# Designing a nanobody against a (2Fe-2S) ferredoxin domain-containing protein

The target, from Rhodospirillales: MPEDPPPFFDHHVFVCTNKGGCADEGSKKLAKHMKSQAKAMGLKRVRVNTTGCMGRCKFGPVFAVYPEGVWYSPQDRDDVEEILATHLRDGGRVERLMLPGRKR

The starting nanobody, numbered sequentially: EVQLVESGGGLVQAGGSLRLSCVASGIIIEEHIIAWYRQPPGNERDWVATIVEDFPTYADSVKGRFTVSRDNAKNTLYLQMNSLEPEDTATYYCWDRKNKIWGQGTLVTVSS

This is the structural model for those sequences.
């Protein structure tokens, strides 16, 4: 069986910035804050990218963290900082902010 | 106008149960993330439980004792609280994440 290569980043965060949808100006500012705080915390191999709609606009802002595949809806800078500290730094989860996938 | 109205609070003995209700107006509750928070006397509001679609999450302190559920036809969120402890004494609030609107709260007092 083919083996997948290891991920390029320890944590790759995708942030929906779709206008008129998930998250407009608020998501861009939250993404910028996440980039800045990750650097300030000395977190290595963390990448934050903005995207268009990722299919969960109903529950925006939407931050998807990979390779874990955990999606969050942070509402402000404090929520972003909690995700950084609890999940990206410490390996836990911020359960109050989680967005589920749909049941199959 | 979005409004959230909690009810069902009261005085209960330790080990007892209560069911809280949060009736929403001005939104379709199924399309929103509504969460339960509580504020113990003299303390800040703490998160209790959230339900997103049909996926609930809970604070560690209430896992296994509290159950959040939703009745979409009545536009109502519920919090079933079992095995209540004095430390559960608080004013309980529901909160609409999207609109950042709090309800007025309902007081729960658990006596030993």
């Amino acid at each position: 069986m083919p083996e997948d290569p290891p991920p390029f980043f320890d944590h790759h965060v995708f942030v929906c910035t779709n206008k008129g949808g998930c998250a407009d100006e608020g998501s861009k500012k939250l993404a910028k804050h996440m980039k800045s705080q990750a650097k300030a915390m000395g977190l290595k191999r963390v990448r934050v990218n903005t995207t268009g709609c990722m299919g969960r606009c109903k529950f925006g802002p939407v931050f998807a963290v990979y390779p874990e595949g955990v999606w969050y809806s942070p509402q402000d800078r404090d929520d972003v900082e909690e995700i950084l500290a609890t999940h990206l730094r410490d390996g836990g989860r911020v359960e109050r902010l989680m967005l589920p996938g749909r049941k199959r | 106008e979005v409004q959230l109205v909690e009810s069902g609070g009261g005085l209960v003995q330790a080990g007892g149960s209560l069911r809280l209700s949060c009736v929403a107006s001005g939104i379709i509750i199924e399309e929103h993330i509504i969460a339960w928070y509580r504020q113990p006397p003299g303390n800040e509001r703490d998160w209790v439980a959230t339900i997103v679609e049909d996926f609930p999450t809970y604070a560690d302190s209430v896992k296994g004792r509290f159950t959040v559920s939703r009745d979409n036809a009545k536009n109502t969120l519920y919090l079933q609280m079992n095995s209540l402890e004095p430390e559960d004494t608080a004013t309980y609030y529901c909160w609409d994440r999207k609109n950042k609107i709090w309800g007025q709260g309902t007081l729960v007092t658990v006596s030993s």

All structures and binding outcomes here are computed predictions, not measurements.

## T50E, V52I and W95Q

Q: In the binder's CDR2, T50 grazes target R96 and V52 rests on target F59 and P100; in CDR3, W95 brushes target Q75. What do T50E, V52I and W95Q do?

A: The design is predicted to bind more weakly, so the start remains the working design. E50 meets R96 and I52 keeps valine's partners, but binder T57 loses target E95. The larger CDR2 side chains may displace the loop.

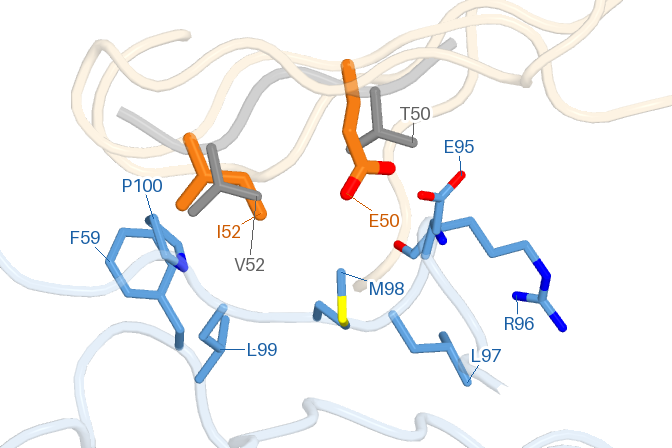
V52I and T50E near target F59, R96 and P100, with old side chains gray, new ones orange and the target blue. Each close-up shows one of several predicted models, with close polar atoms joined by dashes; some don't hold up in repeat predictions, and the text doesn't count them.

## I33R and F55W

Q: Binder I33, in CDR1, lies against target F59, and F55, in CDR2, against target P100. How do I33R and F55W fare?

A: Predicted affinity is far lower, with no reliable placement of the binder. Charge or extra bulk may suit these nonpolar contacts poorly.

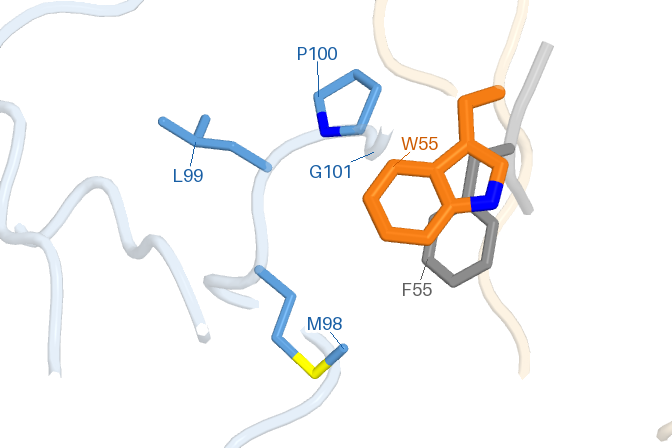
F55W beside target M98 to G101.

## E31D and T57N

Q: E31, in CDR1, leans on target K58, while T57 touches target E95 and hydrogen-bonds to its backbone. What follows from E31D and T57N?

A: Predicted binding is essentially unchanged, and neither mutation is kept. D31 forms a salt bridge with K58, perhaps offsetting the loss of T57's hydrogen bond and of binder D54's bridge to target K103.

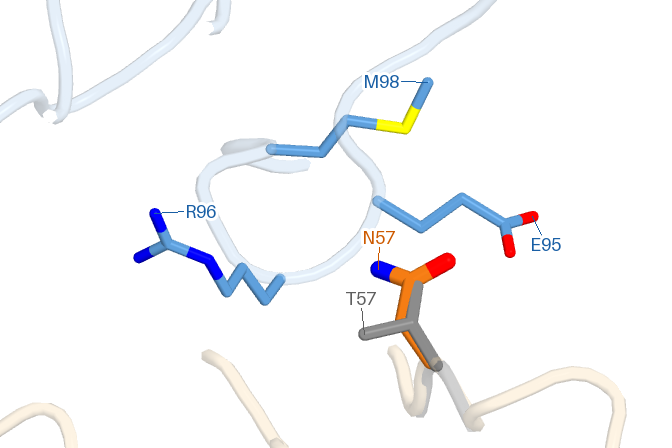
T57N near target E95, R96 and M98.

## T50V, E53F and D54T

Q: T50 skims target R96, E53 pairs with target R56 and touches F59, and D54 pairs with target K103. What about T50V, E53F and D54T?

A: The calculation strongly disfavors them and finds no dependable pose. Removing two acids that face basic residues is a plausible cause.

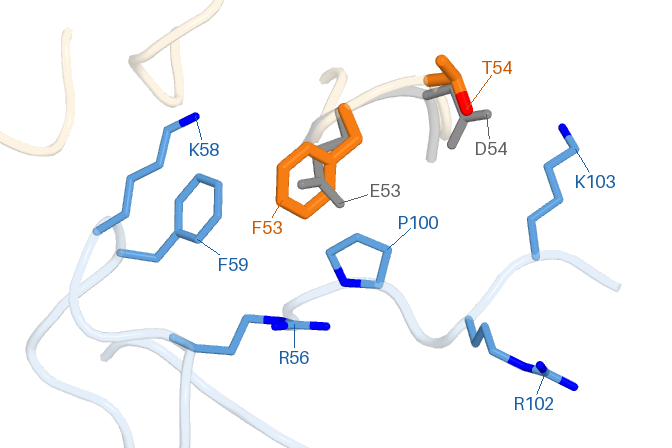
E53F and D54T near target R56, F59 and K103.

## E31D, F55M and R97N

Q: E31 touches target K58, and F55 target P100. Binder R97, in CDR3, contacts target Q75 and L97 and hydrogen-bonds to R96's backbone. How do E31D, F55M and R97N compare?

A: This is a poorer predicted binder. D31 bridges to K58 and M55 still meets P100, but N97 retains only Q75, probably for lack of reach. Binder T57 also loses its hydrogen bond.

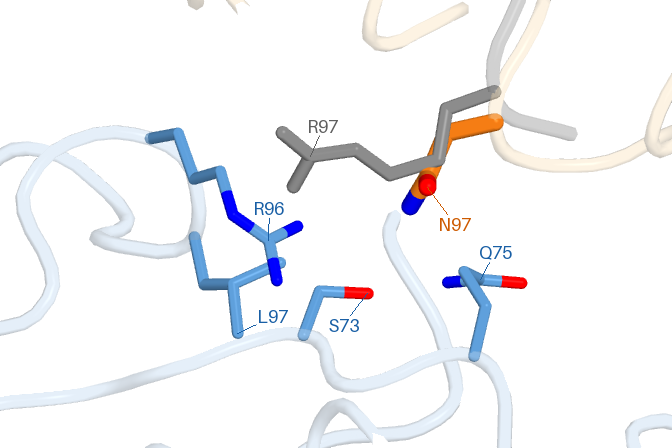
R97N near target Q75, R96 and L97.

## E31L and V52T

Q: E31 sits against target K58, and V52 against target F59 and P100. What comes of E31L and V52T?

A: Predicted binding is reduced. L31 leaves K58 and only grazes F59, while T52 keeps both partners. The polarity seems mismatched: a hydrocarbon beside lysine, a hydroxyl beside nonpolar rings.

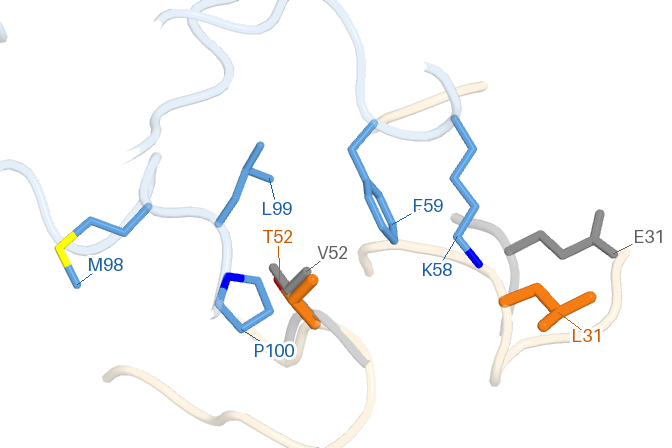
V52T and E31L near target K58, F59 and P100.

## H32L, D54W and K100W

Q: Binder H32 brushes target F59, D54 pairs with target K103, and K100, in CDR3, skims target Q75. What happens with H32L, D54W and K100W?

A: Predicted affinity stays about level, and the start is retained. L32 makes no lasting contact, W54 lies on P100 and K103, W100 meets Q75, and binder K98 hydrogen-bonds to target K58's backbone. These gains may balance the lost salt bridge.

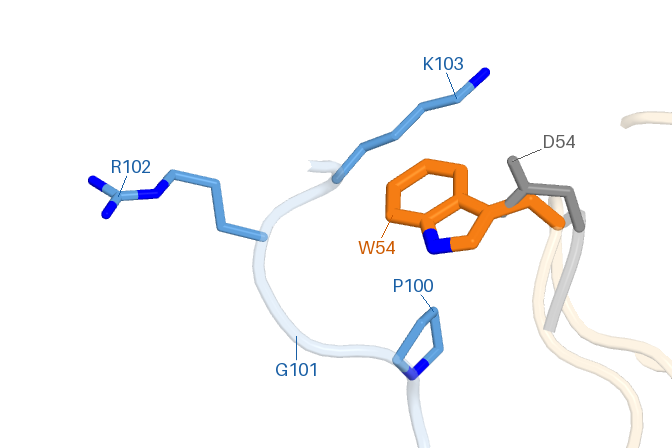
D54W beside target P100 to K103.

## D54L and Y58H

Q: D54 pairs with target K103, and binder Y58 just reaches target E95. Where do D54L and Y58H lead?

A: The design is disfavored by the calculation. H58 still grazes E95, but binder T57 no longer nestles against it. Unlike tryptophan, L54 finds no steady partner, so the lost bridge may go uncompensated.

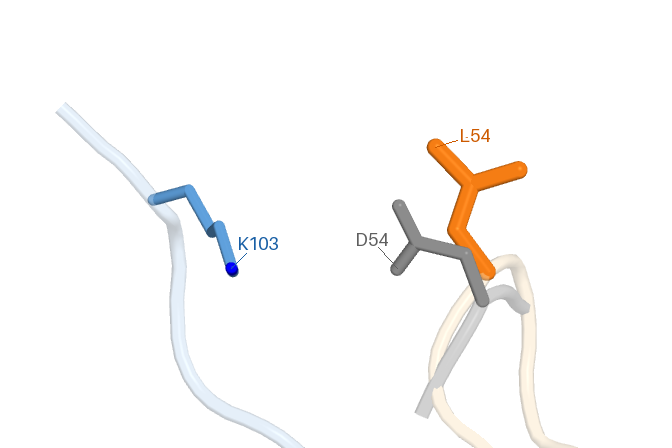
D54L near target K103.

## T50E and F55W

Q: T50 lightly touches target R96, and F55 covers target P100. What results from T50E with F55W?

A: Predicted affinity is lower, and the pose is uncertain. Both side chains grow, so crowding is possible, though neither mutation has been tested alone.

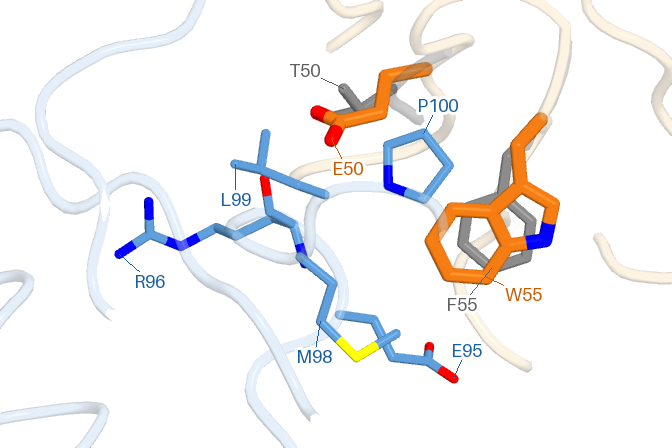
F55W and T50E near target R96 and P100.

## E31Q and I33V

Q: E31 contacts target K58, and I33 target F59. Do E31Q and I33V change anything?

A: Predicted binding holds roughly steady, and neither is adopted. Both contacts survive, suggesting that glutamate's charge and isoleucine's extra carbon contribute little here.

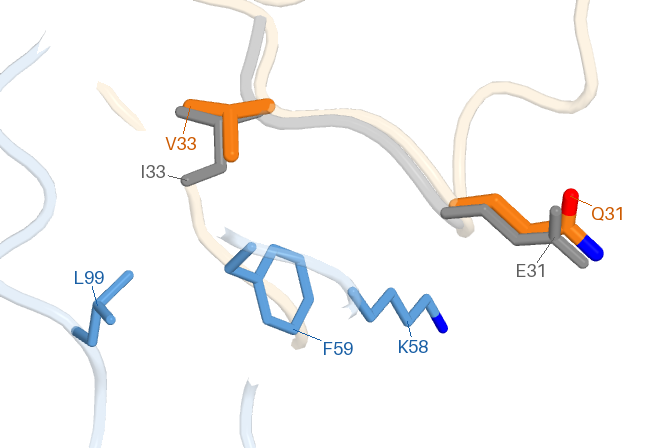
I33V and E31Q near target K58 and F59.

## E31D, I33M and I34M

Q: Again E31 touches target K58 and I33 target F59, while neighboring I34 has no regular partner. What do E31D, I33M and I34M bring?

A: The design is predicted to bind more tightly and becomes the working design. D31 bridges to K58, and M33 lightly touches target F59, S73 and R96 through L99. M34 makes no steady contact, and binder R97 loses its hold on target R96 and L97. Flexible methionine may suit this broad patch, but no mutation can be credited alone.

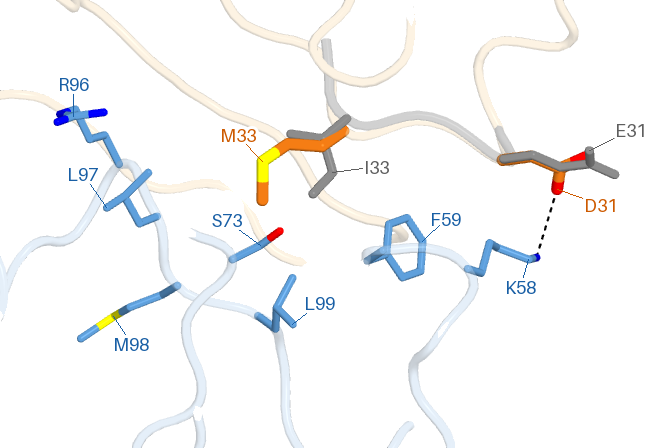
I33M and E31D near target K58, F59, S73 and R96 to L99.

## D31I, H32L and V52E

Q: D31 now pairs with target K58, H32 grazes target F59, and V52 rests on target F59 and P100. How do D31I, H32L and V52E fare?

A: Predicted binding is greatly reduced, with no trustworthy pose. Removing a salt bridge while pressing a charge against nonpolar rings is probably costly.

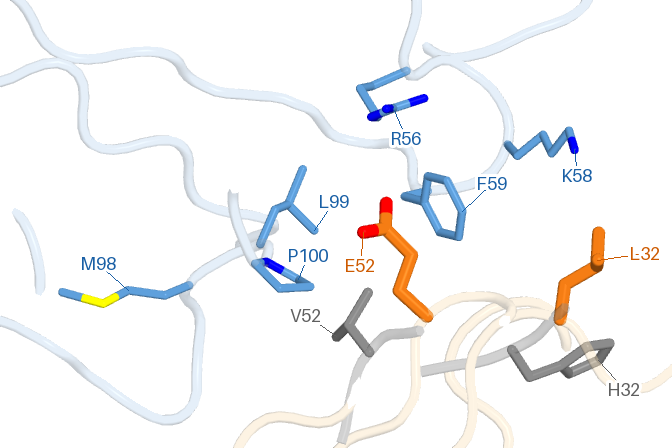
V52E and H32L near target F59 and P100.

## I28T, H32Y and M33R

Q: In CDR1, I28 has no steady partner, H32 skims target F59, and M33 brushes the patch from target F59 to L99. What about I28T, H32Y and M33R?

A: This is a much poorer predicted binder. T28 and Y32 make no lasting contact. R33 hydrogen-bonds to target R96's backbone and touches L97, but binder E53 loses its bridge to target R56, and F55 leaves target M98. Arginine may disturb this largely nonpolar patch.

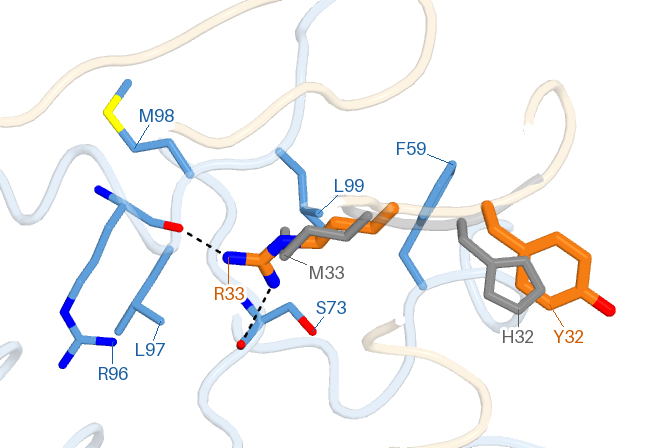
M33R and H32Y near target F59, R96 and L97.

## H32Y, E53V and F55M

Q: H32 grazes target F59, E53 touches it and pairs with target R56, and F55 lies on target M98 and P100. What follows from H32Y, E53V and F55M?

A: The calculation strongly disfavors the design and cannot place it reliably. Losing both the acid and the aromatic ring may undermine CDR2's fit.

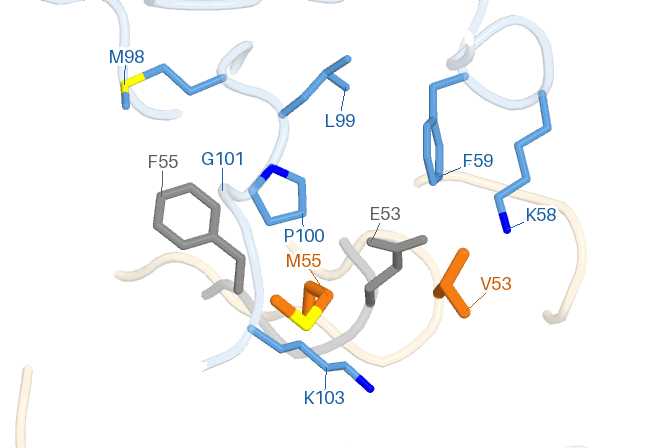
E53V and F55M near target F59, M98 and P100.

## M33I and T50M

Q: M33 spreads lightly over the patch around target F59, and T50 now hydrogen-bonds to target R96's backbone. What do M33I and T50M do?

A: Predicted affinity falls sharply. I33 contacts only F59, and M50 touches R96 without the hydrogen bond. Binder F55 loses target M98 and T57 loses target E95, suggesting that the bulkier residue 50 shifts CDR2.

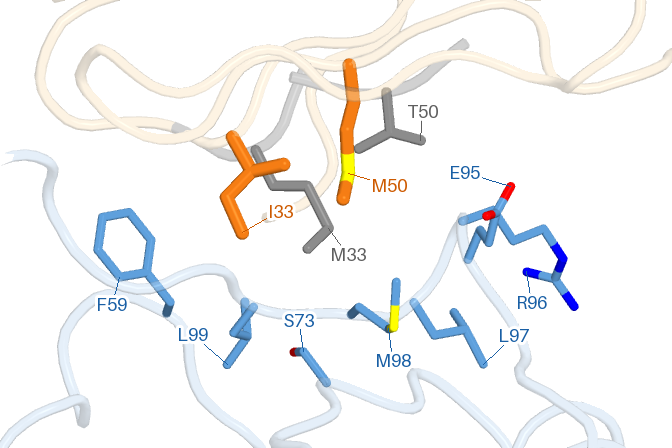
M33I and T50M near target F59, E95 and R96.

## H32S and W95Y

Q: H32 only brushes target F59, and binder W95 target Q75. What comes of H32S and W95Y?

A: Predicted binding is improved, making this the working design. S32 still grazes F59 and Y95 has no steady partner, so their own contacts do not explain it. Binder M33 settles onto target F59 and S73, and E53 onto target P100; perhaps the smaller residues let their neighbors fit better.

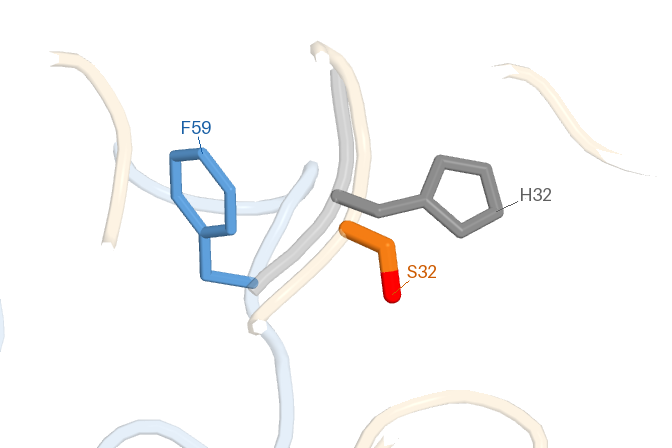
H32S beside target F59.

## D31S and F55N

Q: D31 pairs with target K58, and F55 now spans target M98, L99 and P100. How do D31S and F55N compare?

A: The design is predicted to bind far more weakly. S31 scarcely reaches K58, and N55 keeps only P100. Binder E53 also leaves P100, and T57 loses its hydrogen bond. Small polar side chains probably replace neither the charge nor the ring.

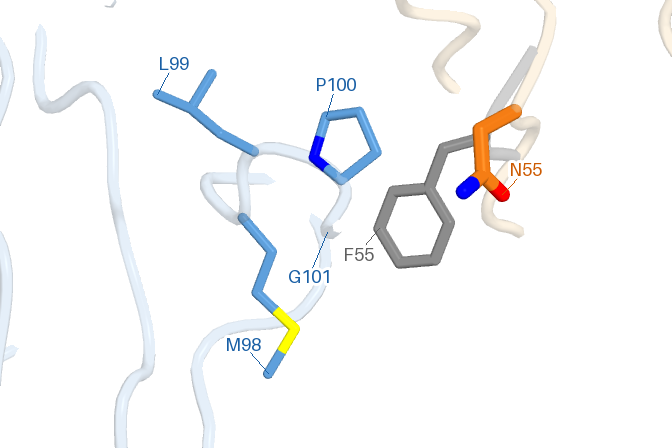
F55N beside target M98 to G101.

## D31N, F55L and Y58G

Q: D31 bridges to target K58, F55 covers target M98 to P100, and binder Y58 skims target E95. What happens with D31N, F55L and Y58G?

A: Predicted affinity is much lower. N31 trades the salt bridge for a hydrogen bond, G58 still grazes E95, and binder T50 loses its bond to target R96. L55 reaches only P100, suggesting that shape matters here as well as hydrophobicity.

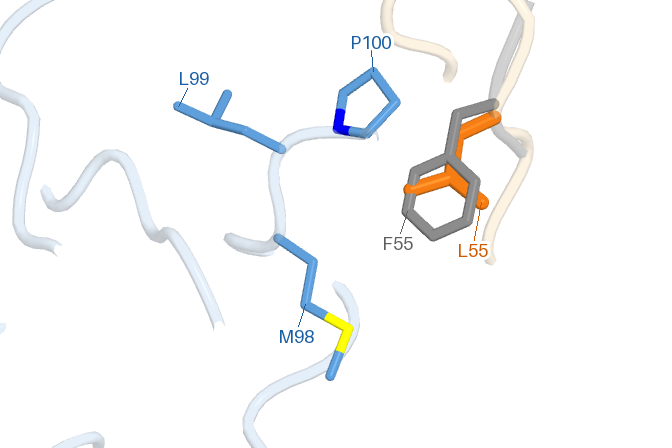
F55L beside target M98, L99 and P100.

## D31Y, V52E and R97Y

Q: D31 pairs with target K58, and V52 rests on target F59 and P100. Binder R97 touches target Q75 and L97 and hydrogen-bonds to the backbones of S73 and R96. What about D31Y, V52E and R97Y?

A: Predicted binding drops steeply, and no convincing pose emerges. The mutations probably sacrifice polar contacts while again placing a charge against nonpolar rings.

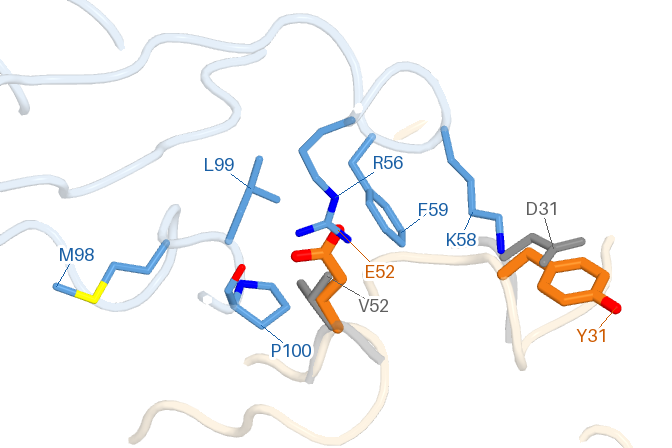
V52E and D31Y, laid onto the working design's pose, near target K58, F59 and P100.

## What the target wants from a binder

The best design carries E31D, H32S, I33M, I34M and W95Y: EVQLVESGGGLVQAGGSLRLSCVASGIIIEDSMMAWYRQPPGNERDWVATIVEDFPTYADSVKGRFTVSRDNAKNTLYLQMNSLEPEDTATYYCYDRKNKIWGQGTLVTVSS

It is a far better predicted binder than the start, with a moderately confident modelled interface.

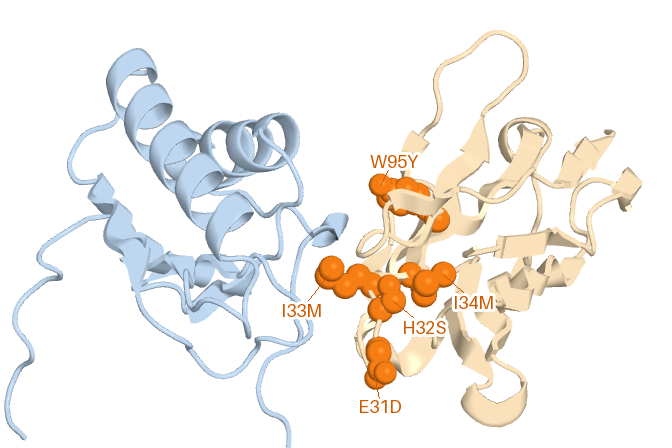
The whole complex, target pale blue and binder pale orange, with mutated side chains as orange spheres.

The predictions favor nonpolar side chains against the target's F59 and M98 to P100 loops: flexible methionine at binder position 33, compact valine at 52 and phenylalanine at 55. Beside these, they favor acids, with binder D31 facing target K58 and E53 facing target R56. The bridge from binder D54 appears dispensable.

Along the target's E95 to L97 helical stretch, the preferred design uses small hydroxyl-bearing T50 and T57 and long R97 for backbone hydrogen bonds. Its framework adds W47 against target E95 and R96, and K63 paired with E95. Smaller residues at binder positions 32 and 95 are favored together.

The calculations argue against arginine at binder position 33, glutamate at 52, bulk at 50, and replacing E53, F55 or R97. Because mutations always came in groups, each preference remains an inference.